A patch of aliphatic and aromatic side chains bordered by charges of both signs poses a double problem: a binder must bury the nonpolar surface while leaving each charge either paired or solvated. The site considered here, formed by helices and a short strand of a cytotoxin from Selenomonadales, was of this kind. All structures and changes in binding were computed, and none was measured.

The target sequence was: MPKISRSDKFIKELRKLVGKGVLTIEQVEKFLRLIEENPRHPSLRIKKIQGTADIFEASVNMSVRVSFQYIKPDTVYLRNIGEHDMTLKRP

The starting design, a helical minibinder of 64 residues, was: MSAKELAKILVKLAKSSKDYEKAAKEAFEVATSPDGSDEDFIAILRLIAKVMRKHRRKLLKENQ

Structure prediction before any mutation:
């Protein structure tokens, strides 16, 4: 089971999205649970972000995406969270 | 008092009041505190989600 770590940017962005109503607390918790328990779940739609060596993208809901890295030996580092266009522009 | 204990208290108090959404929001602000740990973030979010599921289940029973 991976450890989950997060950047300060991720936390600031998360607070904004929840405050705007674009993302619910339950959706965030479900995303974290899937990353820990079933990272191959099709709803995550994990893919590598083109133009990066090791940054990946996952889906939280229809509009919200998370960029993250795998850090050996056992950590998923959450970098940014945002509506779809934002994570592609600033992974 | 730890951030995790505070969030737990806020969420439990909301289970019996119309301030449920306010308490969940306040617990979320604790979970996302800049000085909080990764472990506290995850643990508090799980507590909030658990209470939200229980609250929804309680409302469904009371409407019948």

Each candidate was made by mutating the working design, the best binder so far. The first, Phe28Tyr/Glu29Lys/Gly36Ala/Arg53Leu, altered a ring lying against target Leu14, Arg15, Val18 and Ile25, two residues making backbone hydrogen bonds to target Arg15 and Arg6, and an arginine paired with target Glu29. Relative to the starting design, it was predicted to bind worse. Tyr28 kept only target Val18 and Ile25, and both the bond to target Arg15 and the salt bridge disappeared, any of which could have contributed.

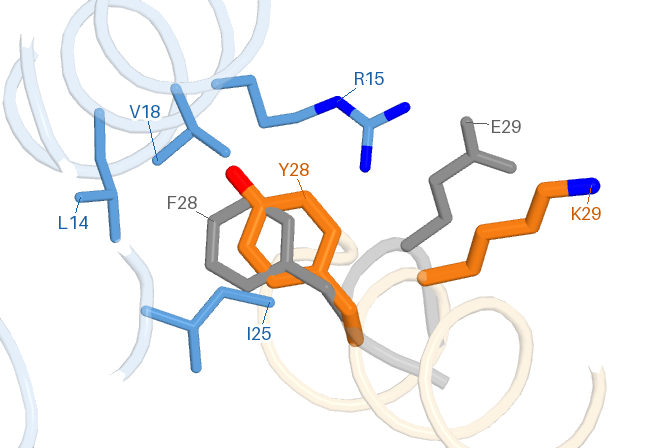
Phe28Tyr/Glu29Lys beside target Leu14, Arg15, Val18 and Ile25, with old side chains gray, new ones orange and target residues blue. In every panel, a dashed line is a polar contact in that particular model; some don't hold up in repeat predictions, and the text doesn't count them.

Glu29Gln/Arg46Asn/Ala49His changed residues that met target Arg15, Glu36 and Glu29, respectively. In the presence of these mutations, modelled binding appeared greatly diminished. No reliable complex emerged, perhaps because a salt bridge was removed while a bulky ring replaced a closely packed methyl group.

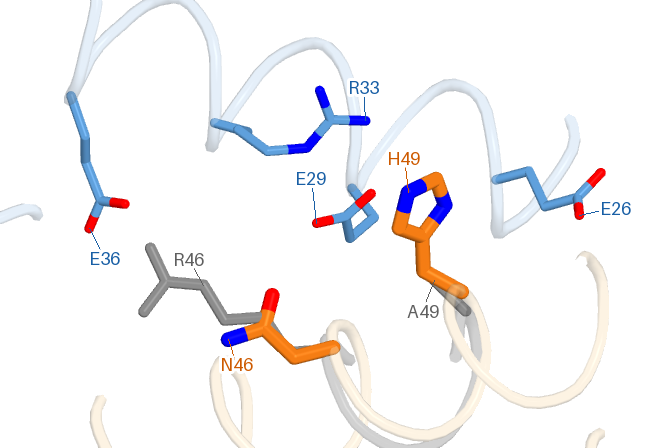
Ala49His/Arg46Asn, superposed on the earlier pose, with target Glu26, Glu29, Arg33 and Glu36.

Phe28Tyr/Phe41Ser/Leu45Gln/Ile48Leu affected the binder's nonpolar face, where Phe41 rested against target Arg6, Ile11, Leu14 and Leu32, and the other three lay near target Ile25. Were the binder to take on this set, the expected result would be a large loss of binding. The candidate could not be placed with confidence; serine and glutamine were presumably poor cover for so much hydrocarbon.

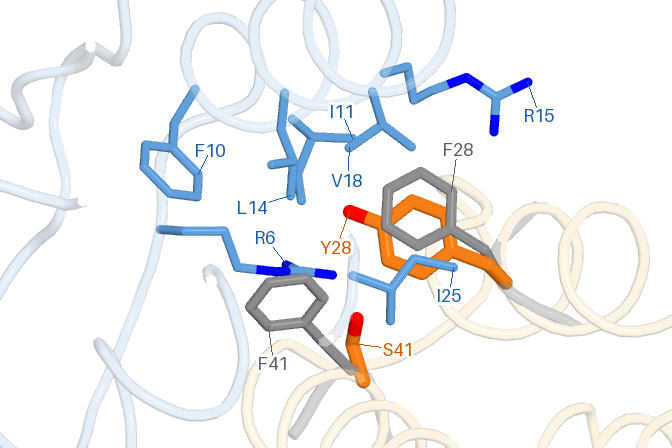
Phe41Ser/Phe28Tyr, superposed on the earlier pose, with target Ile11, Leu14, Val18 and Ile25.

In Phe28Leu/Asp38Ser/Ile42Leu/Arg46Tyr, the ring over target Leu14 was replaced along with an aspartate bonded to target Ser5 and Arg6, an isoleucine against target Ile4, and the partner of target Glu36. This variant was expected to bind far less tightly than the working design. Its position was uncertain, plausibly because it gave up two salt bridges and an aromatic surface at once.

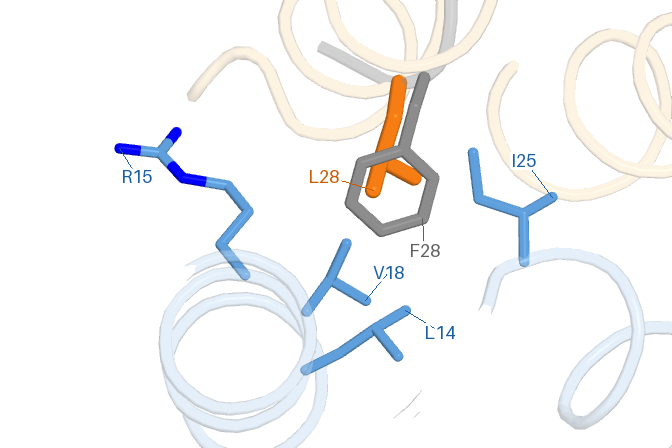
Phe28Leu with target Leu14, Arg15, Val18 and Ile25.

Ala24Phe/Phe41Glu/Ile42Met involved an alanine grazing target Ile25, the ring beside target Ile11 and Leu14, and the neighbour of target Ile4. Relative to the working design, it was predicted to bind much worse. No dependable pose was found, and the cost of burying a carboxylate among nonpolar side chains was a likely contributor.

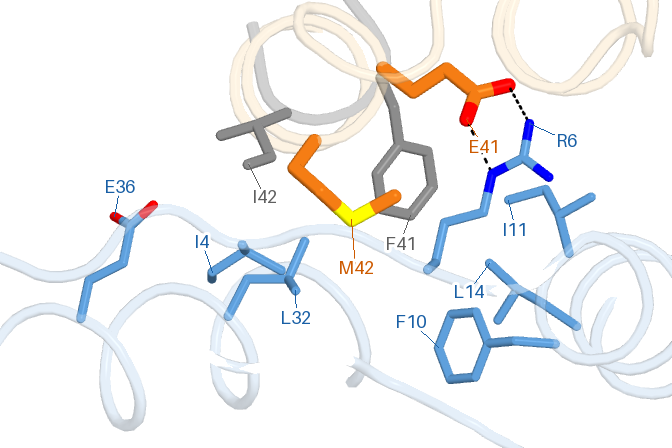
Phe41Glu/Ile42Met with target Ile4, Phe10, Ile11, Leu14 and Leu32.

Lys4Phe/Ile42Val/Leu45Thr changed a lysine away from the interface, the isoleucine on target Ile4, and a leucine that only brushed target Ile25, Val28, Glu29 and Leu32. With these mutations, computed binding appeared enhanced, and all three entered the working design. Val42 retained target Ile4, Thr45 settled against target Val28, Glu29 and Leu32, and Phe4 made no lasting contact. Smaller side chains may have let the binder's third helix sit more snugly, although no mutation was tested alone.

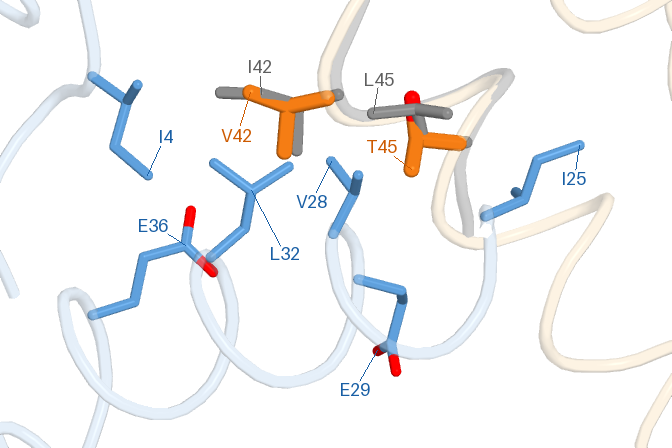
Leu45Thr/Ile42Val with target Ile4, Val28, Glu29 and Leu32.

Phe41Leu/Met52Arg/Arg56Met replaced the central ring, which now also reached target Phe10, and two residues engaging target Glu26. The predicted result was a large loss of binding. Leu41 held only target Ile11 and Leu14, and the salt bridges to target Glu26 and Glu29 were gone, suggesting costs at both the centre and the rim.

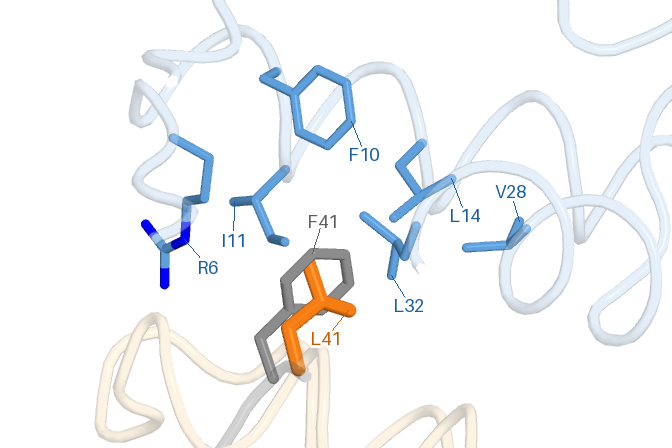
Phe41Leu with target Arg6, Phe10, Ile11, Leu14 and Leu32.

Ser33Gln/Ser37Tyr/Asp38Met altered two loop serines lightly touching target Arg6 and the aspartate that bound target Ser5 and Arg6. The variant was expected to bind much less tightly than the working design. Met38 merely skimmed target Arg6, and binder Gly36 lost its bond to that residue. Methionine apparently could not sustain the polar network along the strand.

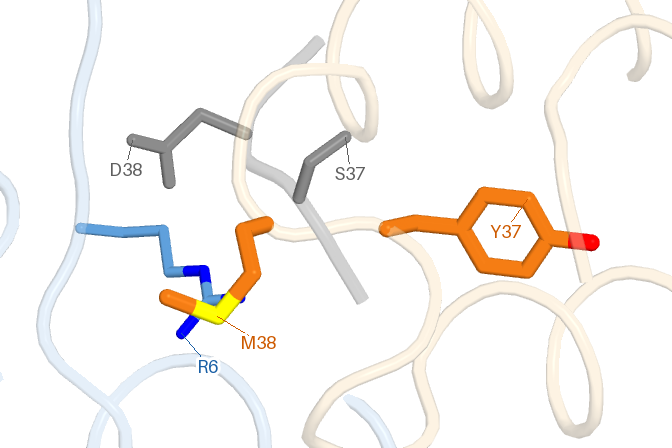
Asp38Met/Ser37Tyr beside target Arg6, with the old binder superposed on the new pose.

Phe4Lys/Glu29Phe/Thr45Leu restored two starting residues, one remote and one facing target Val28 and Leu32, and replaced the glutamate bonded through the backbone to target Arg15. Relative to the working design, it was computed to bind far worse. Phe29 kept that bond and lay against the arginine, while Leu45 made only glancing contacts. These modest changes did not explain the size of the loss.

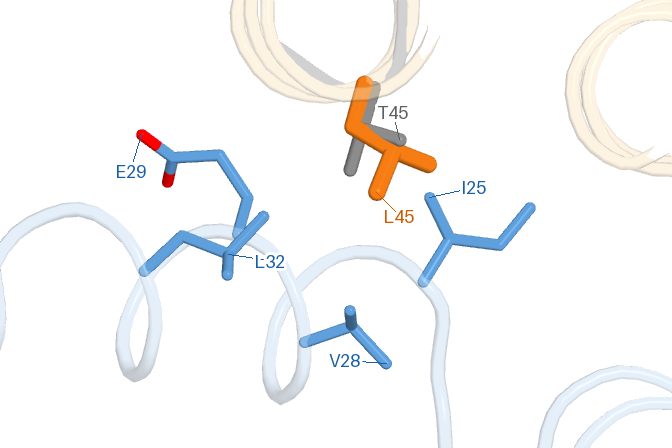
Thr45Leu with target Ile25, Val28, Glu29 and Leu32.

Ala24Gly/Thr45Asn/Ala49Thr changed three small residues facing the target helix that carries Ile25, Val28, Glu29 and Leu32. In their new form, modelled binding appeared sharply diminished. The complex was poorly defined; asparagine may have been too polar for its surroundings, and glycine may have loosened the binder's second helix.

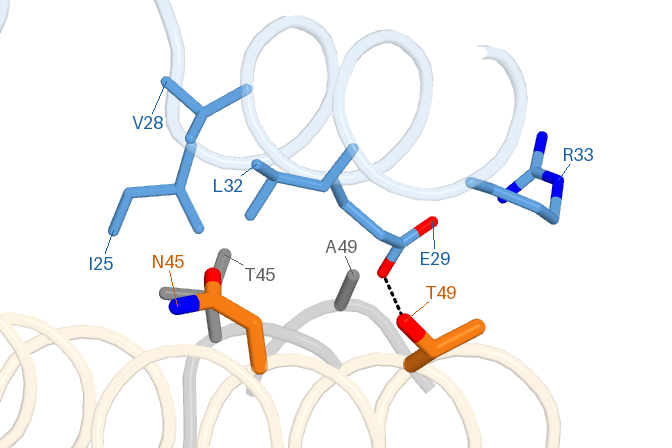
Thr45Asn/Ala49Thr with target Val28, Glu29, Leu32 and Arg33.

Glu21Gln/Lys25Ala/Thr45Leu covered a glutamate with no stable partner, a lysine grazing target Ile25, and the threonine on target Val28, Glu29 and Leu32. Were the binder to adopt them, the predicted result would be essentially no change in binding, and the working design was retained. Leu45 again touched lightly, while target Arg15 gained packing from binder Phe28 and lost its bond to binder Glu29. Threonine at position 45 thus seemed dispensable in this setting.

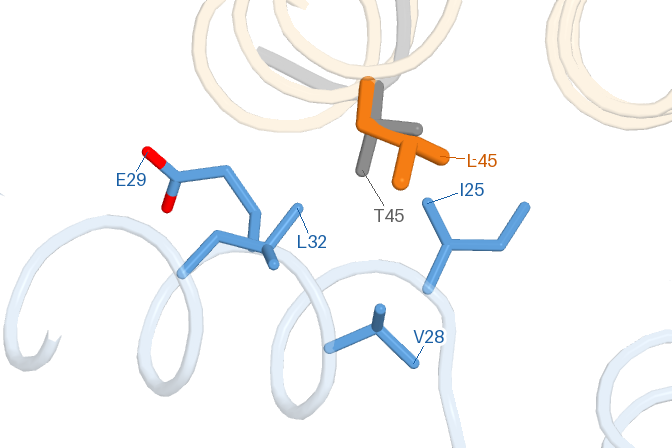
Thr45Leu beside target Ile25, Val28, Glu29 and Leu32.

Asp38Arg/Phe41Leu/Arg56Met replaced the charged partners of target Arg6 and Glu26, together with the ring on target Phe10, Ile11 and Leu14. This variant was expected to bind far less tightly than the working design. It had no trustworthy pose, consistent with repulsion between binder Arg38 and target Arg6 compounding the removal of the ring and salt bridges.

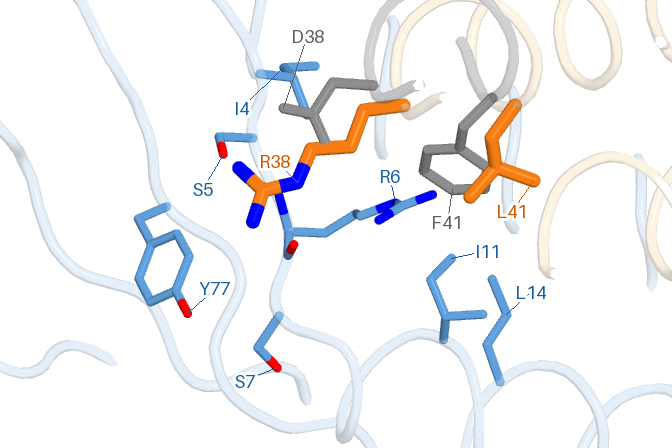
Phe41Leu/Asp38Arg, superposed on the earlier pose, with target Ser5, Arg6, Ile11 and Leu14.

Gly36Asp/Asp38Met/Met52His changed two residues hydrogen-bonded to target Arg6 and a methionine resting on target Glu26. Relative to the working design, it was predicted to bind much worse. Its contacts could not be assigned, but a second loss involving Met38 suggested that this position needed a hydrogen-bonding side chain.

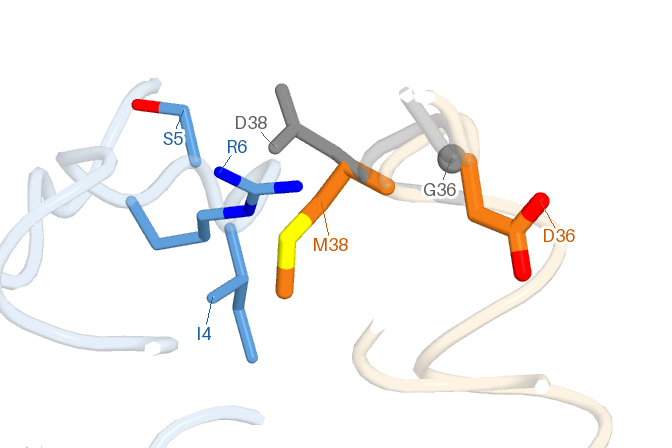
Asp38Met/Gly36Asp with target Ile4, Ser5 and Arg6.

Lys25Ile/Phe28Tyr/Phe41Ile/Ala49Asn altered both rings flanking target Leu14, as well as residues beside target Ile25 and Glu29. In the presence of these mutations, computed binding appeared severely diminished. No convincing arrangement was obtained, possibly because isoleucine underfilled the space of one ring while tyrosine brought a hydroxyl to the other.

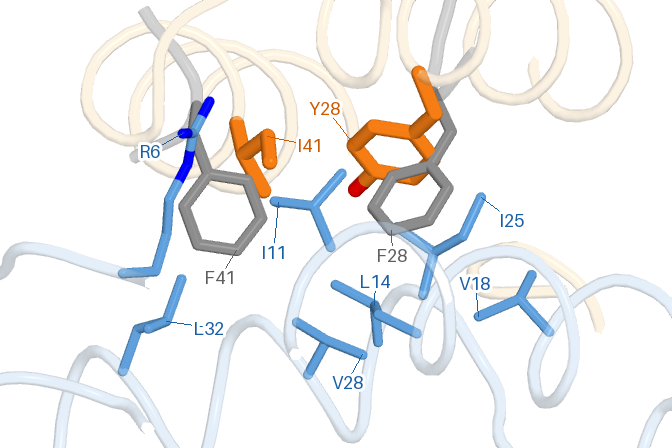
Phe41Ile/Phe28Tyr, superposed on the earlier pose, with target Ile11, Leu14, Val18 and Ile25.

Ser37Gln/Phe41Leu/Arg53Lys involved a serine near target Arg6, the ring spanning target Phe10 and Leu32, and the arginine paired with target Glu29. The modelled result was a large loss of binding. Leu41 again reached only target Ile11 and Leu14, and Lys53 formed no salt bridge. Preserving hydrophobicity and charge was apparently insufficient without the reach of the original side chains.

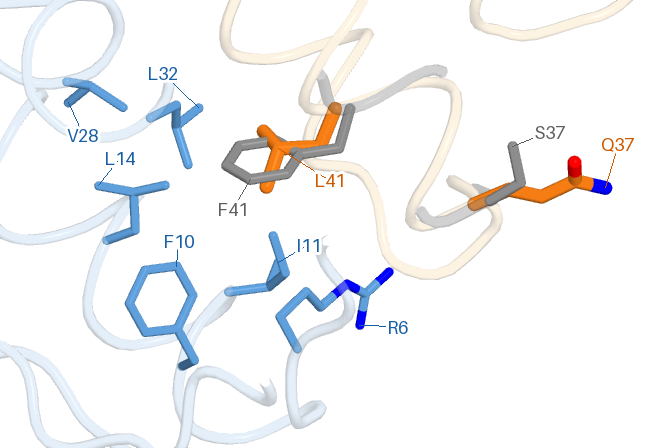
Phe41Leu/Ser37Gln with target Arg6, Phe10, Ile11, Leu14 and Leu32.

Phe28Met/Thr32Val/Asp38Gln/Ala49Asn replaced the ring on target Leu14, Val18 and Ile25, a threonine hydrogen-bonded to target Arg15, the aspartate at the strand, and the alanine on target Glu29. The variant was expected to bind about as well as the working design, and was not carried forward. The binder shifted, bringing Met28 against target Ile25, Val28, Glu29 and Leu32, and Val32 against target Ile11 and Leu14. Gln38 kept a hydrogen bond to the backbone of target Arg6, and Asn49 gained one to target Glu36. The new contacts probably offset those surrendered.

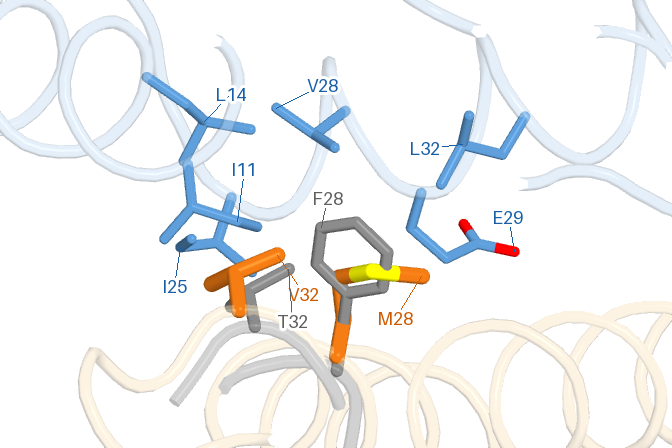
Phe28Met/Thr32Val with target Ile11, Leu14, Ile25 and Leu32, the old binder superposed on the new pose.

Gly36Lys/Ile48Leu/Ala49Gly/Met52Gln changed the loop glycine bonded to target Arg6 and three residues lying against target Ile25, Glu29 and Glu26, respectively. Relative to the working design, it was predicted to bind far better, and all four mutations were kept. Lys36, Leu48 and Gln52 preserved their predecessors' contacts, whereas Gly49 scarcely met the target. Binder Arg46 now lay against target Leu32 and Arg33, despite the latter's like charge, and binder Thr45 no longer pressed on target Glu29. Removing the methyl group may have let the helices settle together, and glutamine may have suited the acidic rim, but the contributions could not be separated.

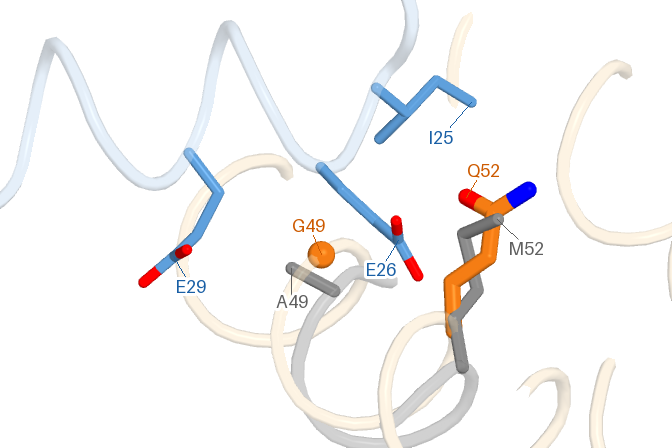
Met52Gln/Ala49Gly with target Ile25, Glu26 and Glu29.

Ser33Ala/Ser37Thr/Val51Met affected the two serines grazing target Arg6 and a valine outside the interface. With these mutations, modelled binding appeared diminished. The new residues remained marginal to the interface, although binder Arg53 lost a backbone hydrogen bond to target Glu26. The contacts explained little, and altered loop geometry was only a possibility.

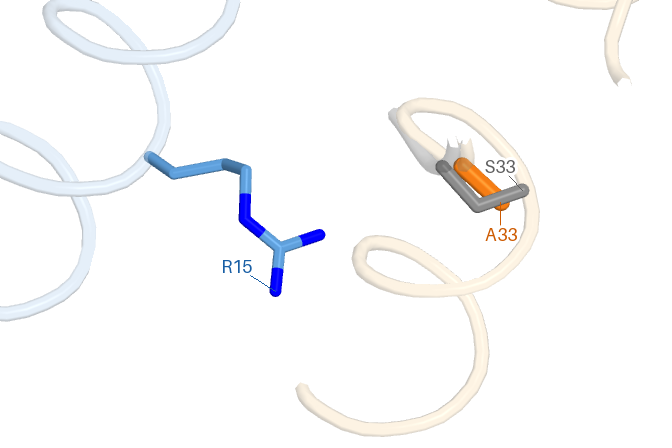
Ser33Ala beside target Arg15.

Ser37Gln/Leu48Val/Arg56His replaced a serine near target Arg6, the leucine on target Ile25, and the arginine paired with target Glu26. Were the binder to take on these mutations, the expected result would be a large loss of binding. Val48 hardly reached target Ile25, His56 found no stable partner, and backbone hydrogen bonds to target Arg15 and Glu26 were lost elsewhere. The shorter side chains probably could not span the gap at this end of the helix.

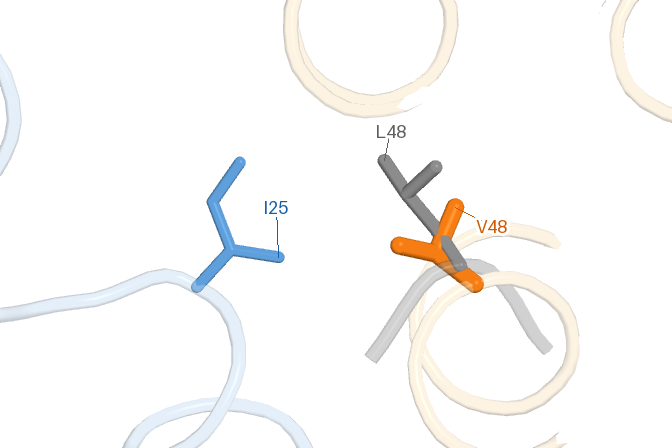
Leu48Val beside target Ile25.

The best design overall therefore combined Lys4Phe/Ile42Val/Leu45Thr with Gly36Lys/Ile48Leu/Ala49Gly/Met52Gln. It had a confidently modelled interface and was predicted to bind far better than the starting design.

Its sequence was: MSAFELAKILVKLAKSSKDYEKAAKEAFEVATSPDKSDEDFVAITRLLGKVQRKHRRKLLKENQ

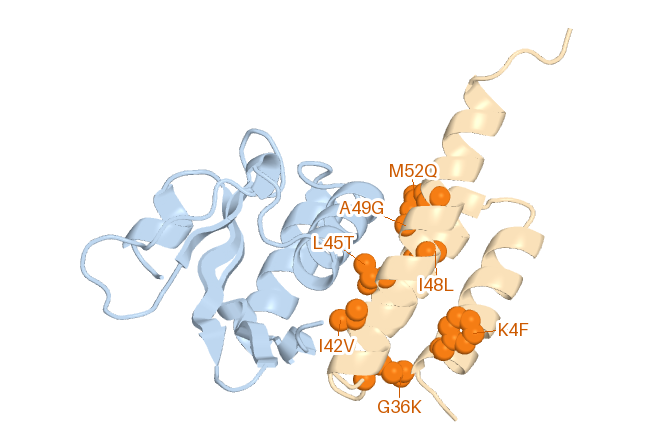
The final complex, with the target pale blue, the binder pale orange and side chains differing from the start as orange spheres.

Taken together, the predictions favored a nonpolar centre built on binder Phe41, which covered target Phe10, Ile11, Leu14 and Leu32, supported by binder Phe28 and Leu48 around target Ile25. Every candidate lacking Phe41 fared far worse, although each carried other mutations, whereas methionine at position 28 was tolerated in a shifted pose. Small residues at binder positions 42, 45 and 49 and glutamine at 52 accompanied the predicted gains, with none shown to be individually responsible.

At the rim, the predictions favored a hydrogen-bond acceptor at binder position 38, with aspartate engaging both target Ser5 and Arg6. In the best design, binder Glu29 and Thr32 held target Arg15, while binder Arg46 paired with target Glu36 and Glu37, Arg53 with target Glu29, and Arg56 with target Glu26. The combinations to avoid were those placing a smaller or polar residue at position 41, tyrosine at 28, or methionine or arginine at 38, and those shortening the arginines that reached the target's acidic edge.